Biochemist: A tryptophan at the very end of the target's chain stands out at this site. The target is Altered inheritance rate of mitochondria protein 29 from Saccharomycetales, and we begin with a 73-residue helical minibinder.

Target: MSNQTAFDFNQEEPLTSSSTPLTSCTITVRVIKSFPYRNVKNIIFHDYDLMTKSPQDLFEDSMKYININGSFRPFRNVKYDTLKVYTHAHGSKTVNLVINFEHDDDPKWLLDINESDKKLSDYFIENETEISLYKLDDYITYKANPEEKW

Starting binder: MKEVFRRIREYYEERYRNAPLGERKRVLREARRAVRAVPGLSERDKDDMADNIAMTIEEKVEEEDRRTGRAAQ

Computed backbone of the complex, before any changes:
């Protein structure tokens, strides 16, 4: 049976290489059903190829995951329409734990879910990036009055 | 109002923690019903609050079980 230290394998490689290939990244999509009640659940995509996947692909993969996986059943009654970078792997800590209120008009942070030609690597996205998936109208309402109800 | 929801969460969290694994989904359904019975909430608020409470109970107890190894029992 495999050794736990062998699972750590080749630690000398991590010391000489600082980046994961853009073709095999781990990406987190933070699905936000509710801002005031902080109903957030994460999808973690492994081995995600940022060089071939578009914003449209990410949206479709996320919706498929939500509709197939039983633990996401409570999240199916929201018309999600917006993808926006939440945090970069090496980014600054945000003040709001639900959503990043900054960068609403930055084309590197706000993804167009209908974009099929540009690739995720064209955005401010790399390994271990967290991206929020939400309904824009709910975000606008919350940003105007960010009251936490729970 | 928040006091009512805190009492609901605490009551069902304890029941969830102590329930046999096969009964845990039922405990969460009961917690959701209790939240929805609280007057003065819109349907959207009932849905969101019930989901938050059920998710919070599940996440907390499952994390406790992983940390203590109780899930193996």

How do they meet?

Structural biologist: Every structure and binding effect here is a computed prediction, not an experimental finding. That tryptophan, the target's W150, lies against binder F5 from helix 1 and M49 and N52 from helix 3. Along helix 3, binder D45, D48, M49 and N52 gather around the target's loop residue Y37. Binder R44, D45 and D51 form salt bridges with target D138, K149 and K33, respectively. Each mutant is built on and compared with the best design so far, the reference.

Biochemist: Is R32M with N52M neutral for binding?

Structural biologist: No, it is predicted to be detrimental. Binder R32, in helix 2, only grazes target P74, but N52 hydrogen-bonds to the target's W150 and Y37 backbone. Methionine cannot replace that amide, which may matter, though the edits come together and the mutant has no reliable placement.

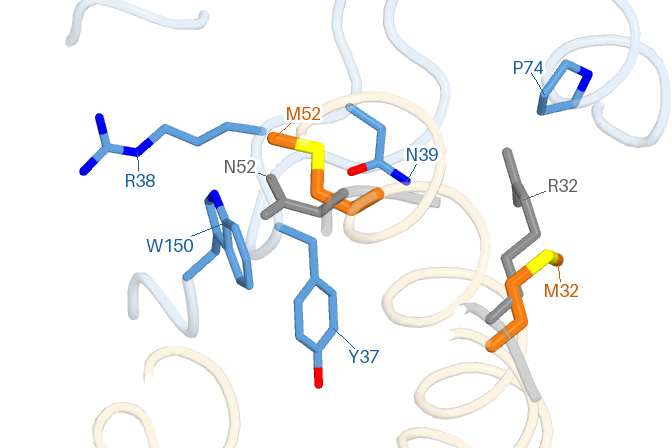
N52M and R32M near target Y37, N39, P74 and W150, with old side chains gray, new ones orange and target residues blue. The close-ups each come from a single predicted structure, whose polar contacts are dashed; the text goes by what most predictions agree on, which may be fewer bonds.

Biochemist: Do D45I, D48S and M49Y together weaken the interaction?

Structural biologist: Yes, greatly, in the prediction. All three original residues touch target Y37, while D45 also pairs with target K149 and D48 hydrogen-bonds to target S34 and N39. Removing two carboxylates and adding a bulky ring plausibly disrupts this patch, but the mutant's binding geometry is uncertain.

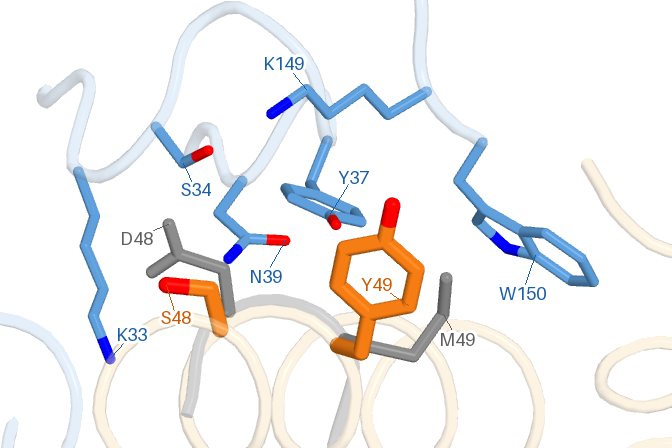
D48S and M49Y, laid onto the earlier pose, near target K33, S34, Y37, N39 and K149.

Biochemist: True or false: D45K with I53L strengthens binding.

Structural biologist: False; predicted binding gets weaker. Binder I53 hardly reaches target W150, whereas D45K puts a positive charge where an acid pairs with target K149. Repulsion is a reasonable guess, with no trustworthy pose to check it and neither edit tested alone.

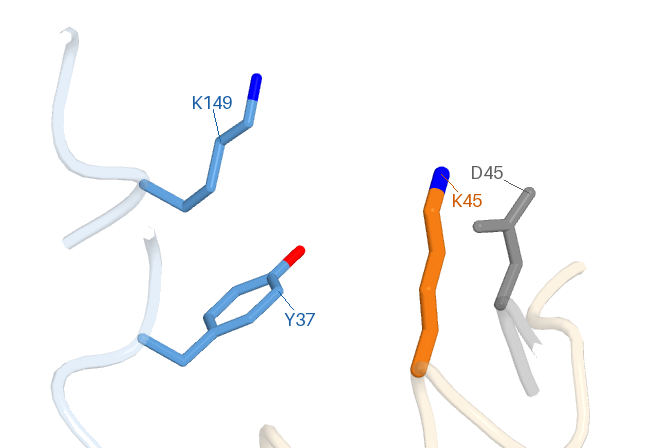
D45K beside target Y37 and K149.

Biochemist: With F5R, is binding tightened or loosened?

Structural biologist: Tightened considerably, by the look of the model, so this becomes the reference. Arginine lies against target W150 as phenylalanine did, while binder M49 and N52 lose their contacts with that ring. A guanidinium group can form a cation–π interaction with tryptophan, and it may also suit a target tail carrying glutamates and the terminal carboxylate.

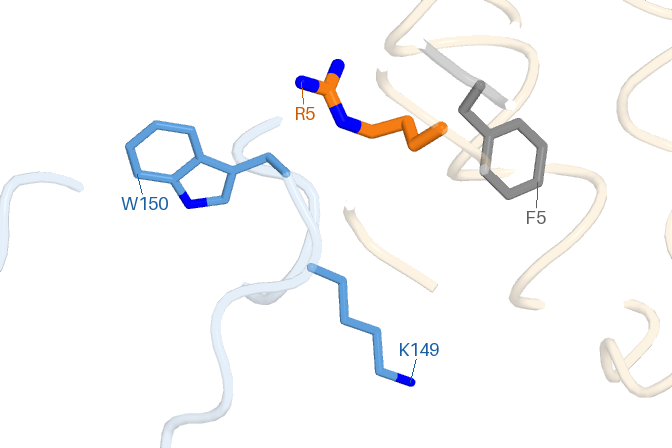
F5R beside target K149 and W150.

Biochemist: True or false: K60V would outperform the reference.

Structural biologist: False, it is expected to underperform. Neither side chain at this helix 3 position keeps a contact with the target. Binder R5, however, leaves target W150 for Y37, E147 and K149. Valine favors helices less than lysine does, so the effect may be indirect.

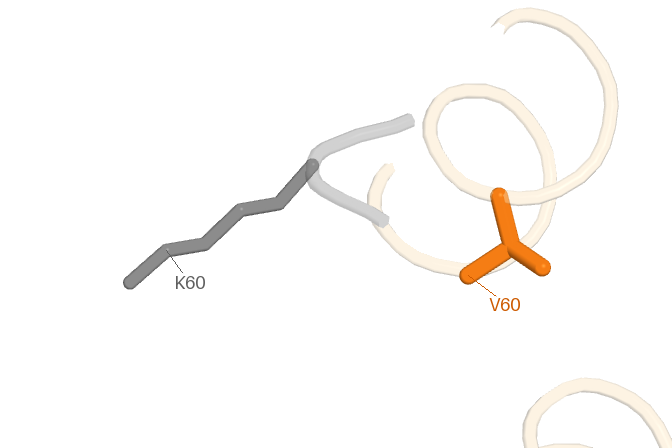
K60V, with the old binder laid onto the new pose and no target residue close enough to draw.

Biochemist: Does K2S lose or gain affinity?

Structural biologist: It loses predicted affinity. Binder K2 rests against target E148 and K149 and hydrogen-bonds to the E148 backbone. Serine makes no lasting contact, probably because it is too short, and binder D45 also stops packing against target Y37.

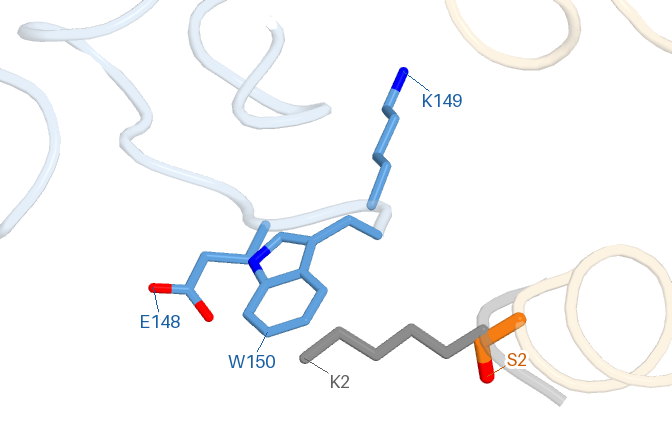
K2S near target E148, K149 and W150.

Biochemist: Is M49Y by itself a neutral edit?

Structural biologist: No, the model finds it highly detrimental. Tyrosine still touches target Y37, as methionine does, but binder R5 trades target W150 for a hydrogen bond to the K149 backbone. I infer that the rigid ring fits this space less well than a flexible chain.

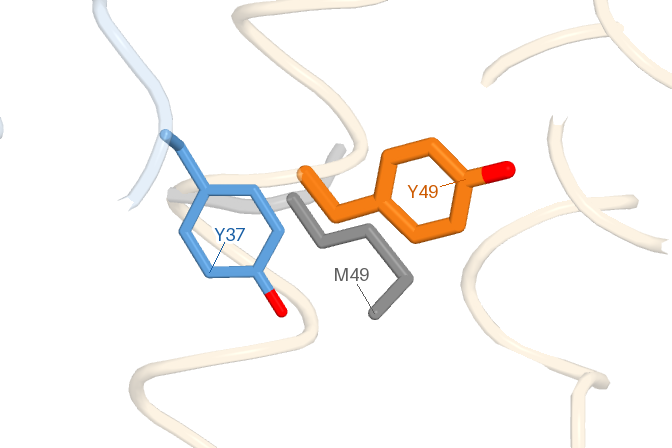
M49Y beside target Y37.

Biochemist: Do D47E, A71G and A72L weaken the interaction?

Structural biologist: No, the modelled interaction tightens, and all three are carried forward. Binder D47 has no steady partner, whereas glutamate, one carbon longer, reaches target K33 to form a salt bridge. Positions 71 and 72, in the binder's tail, stay clear of the target before and after. The bridge is the likeliest explanation, although D47E is not isolated.

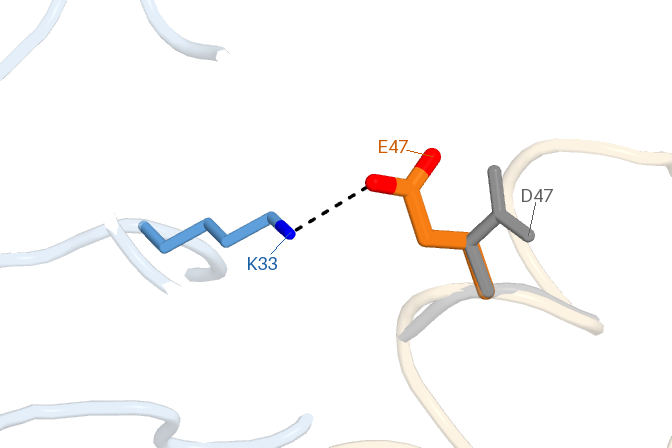
D47E beside target K33.

Biochemist: True or false: K2R, R44Q and E59D strengthen binding.

Structural biologist: False; computed binding gets much weaker, with no dependable pose. In the reference, binder K2 touches target K149, E59 just brushes target K41, and R44 bonds to the target's K33 backbone and D138. Glutamine cannot keep the salt bridge to D138, making it a suspect, but the other edits could contribute.

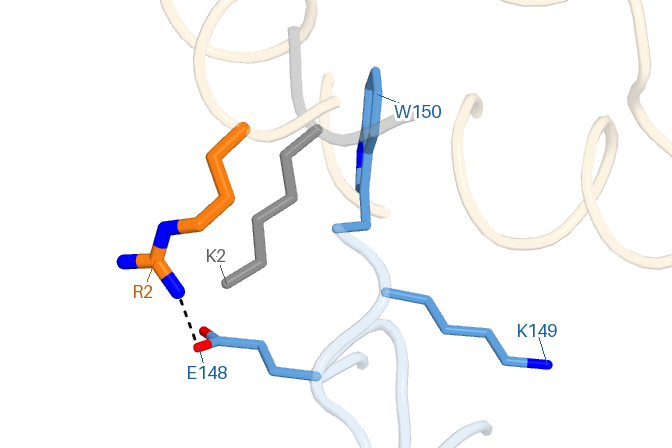
K2R near target E148, K149 and W150.

Biochemist: With L21R, is binding tightened or loosened?

Structural biologist: Loosened sharply, according to the prediction. Neither leucine nor arginine at this helix 2 position holds on to the target, so the contacts don't explain it.

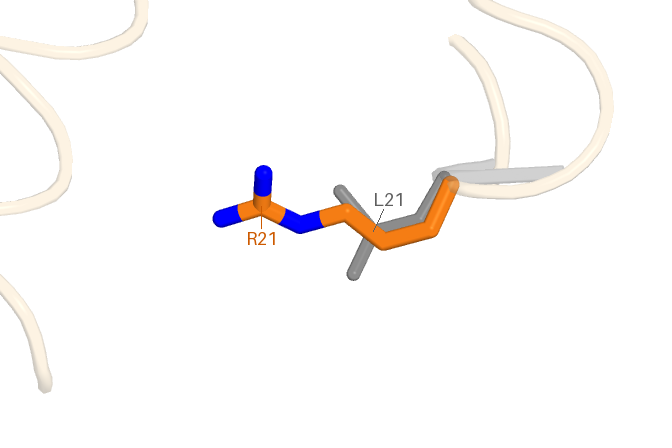
L21R, with the old binder laid onto the new pose and no target residue within drawing range.

Biochemist: True or false: R9L with K60V would outperform the reference.

Structural biologist: False, it is predicted to fall far behind. Neither position 9, in helix 1, nor position 60 engages the target steadily before or after. K60V is already unfavorable alone, so this says little about R9L itself.

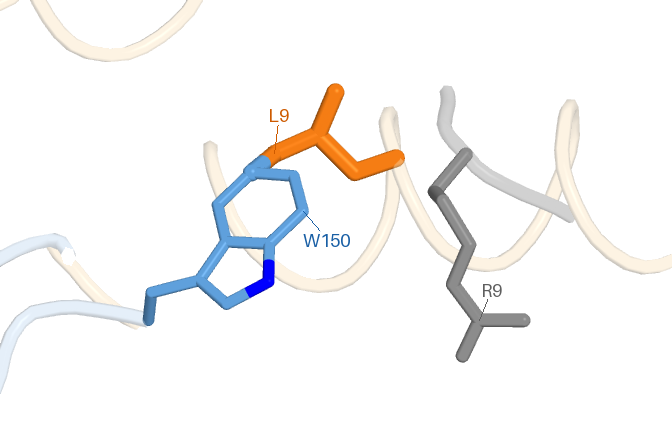
R9L near target W150.

Biochemist: Does L21R with K60V lose or gain affinity?

Structural biologist: It loses a great deal of predicted affinity, consistent with each edit alone. Both positions remain out of contact. Elsewhere, binder M1, M49 and N52 pick up target W150, while K2 and D45 let go of target K149. New contacts need not mean a better interface.

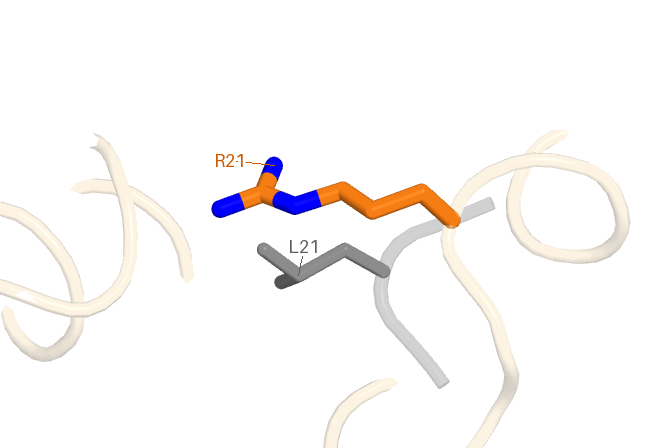
L21R, with no target residue near enough to show.

Biochemist: Is M1P with R9L neutral?

Structural biologist: No, it is predicted to be beneficial, and the pair joins the reference. Binder M1 only skims target Y37, and neither P1 nor L9 makes a steady contact. Proline might help start helix 1, but the contacts offer no explanation, and neither edit can take the credit alone.

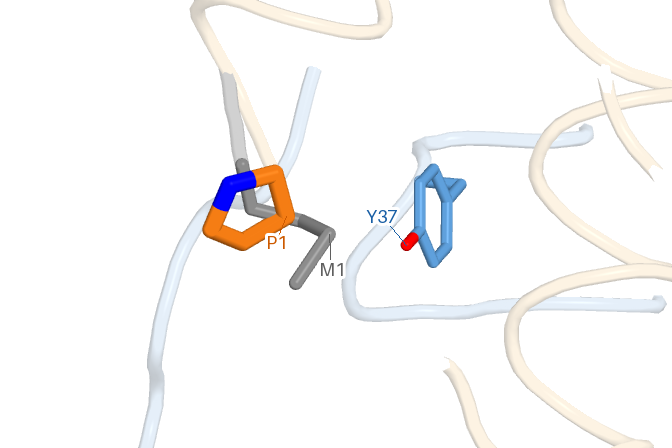
M1P near target Y37.

Biochemist: Does R32K weaken the interaction?

Structural biologist: Yes, substantially in the model, although the charge is kept and neither residue has a stable target contact. Binder K2 and D45 lose target K149, and R44 loses the target's K33 backbone. Binder K2 instead pairs with target E148, V35 meets target W150, and R5 comes near the like-charged target R38. Perhaps R32 supports the binding geometry indirectly.

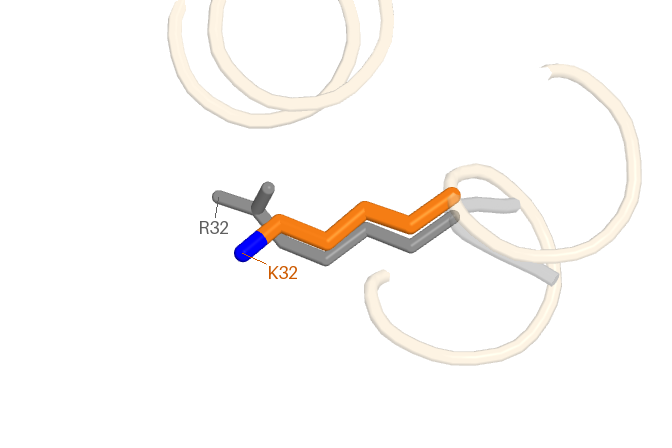
R32K, with the old binder laid onto the new pose and no target residue close enough to draw.

Biochemist: True or false: reverting with R5F strengthens binding.

Structural biologist: False; predicted binding gets far weaker. Phenylalanine still meets target W150, and binder M49 and N52 regain their contacts with it, but K2 comes off target K149 and N52 stops packing against target Y37. The swap favors arginine in both directions, suggesting that a hydrophobic contact with the tryptophan is not all this position needs.

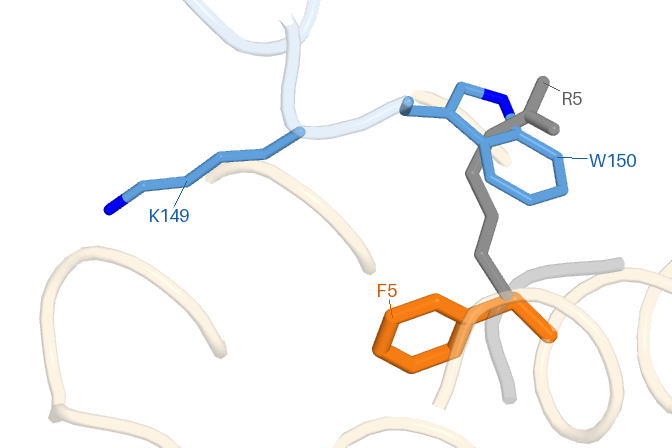
R5F beside target K149 and W150.

Biochemist: With R32Q, D51P and N52M, is binding tightened or loosened?

Structural biologist: Much loosened, going by the model. Position 32 stays out of contact. P51 touches target K33 but loses the aspartate's salt bridge, and proline may distort helix 3. M52 lies against target N39 and W150, giving up the asparagine's hydrogen bonds to N39 and the Y37 backbone. Binder L9 and I53 gain contact with W150, while M55 leaves N39. Nonpolar contacts seem a poor exchange here, though the edits cannot be separated.

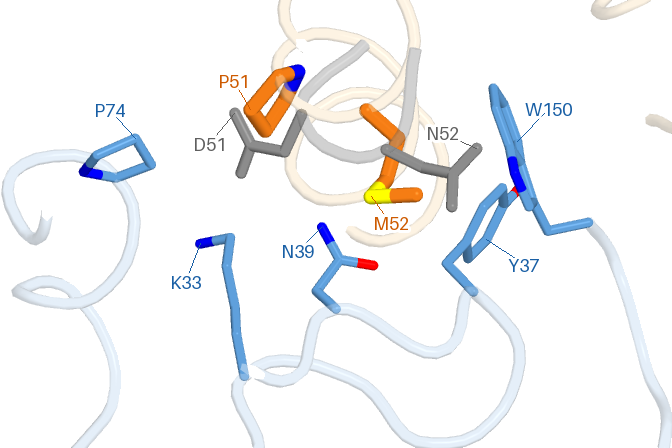
D51P and N52M near target K33, Y37, N39 and W150.

Biochemist: Which design comes out best overall?

Structural biologist: The one carrying M1P, F5R, R9L, D47E, A71G and A72L. It is predicted to bind far better than the start, with a confidently modelled interface.

Final binder: PKEVRRRILEYYEERYRNAPLGERKRVLREARRAVRAVPGLSERDKEDMADNIAMTIEEKVEEEDRRTGRGLQ

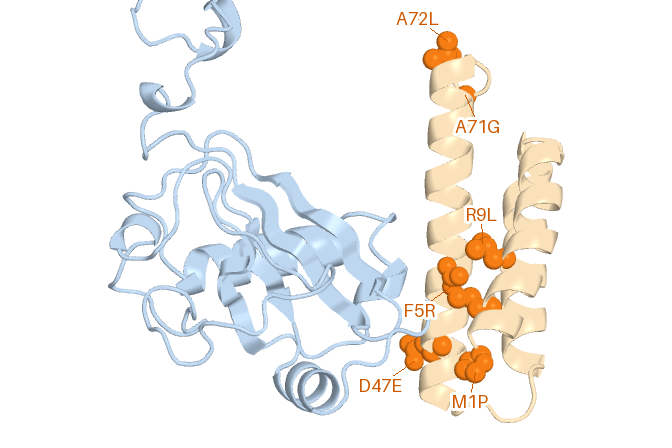
The final complex, with the target pale blue, the binder pale orange and side chains that differ from the start as orange spheres.

Biochemist: So what does this target want from a binder?

Structural biologist: The predictions favor arginine at binder position 5 against target W150, a long lysine at 2 against target K149, and flexible methionine at 49 against target Y37. The rest of the helix 3 face is largely polar. Binder R44 pairs with target D138, D45 with K149 and Y37, and E47 and D51 with K33. Binder D48 and N52 hydrogen-bond along the target's S34 to N39 stretch, and M55 covers target N39 and F75. Support for these residues comes from combined edits or modelled contacts alone, so their individual importance is less certain.

The predictions disfavor phenylalanine at 5, serine at 2, tyrosine at 49, and combinations that strip charges or hydrogen bonds from that face. They also favor keeping binder L21, R32 and K60, even though none holds a steady contact with the target.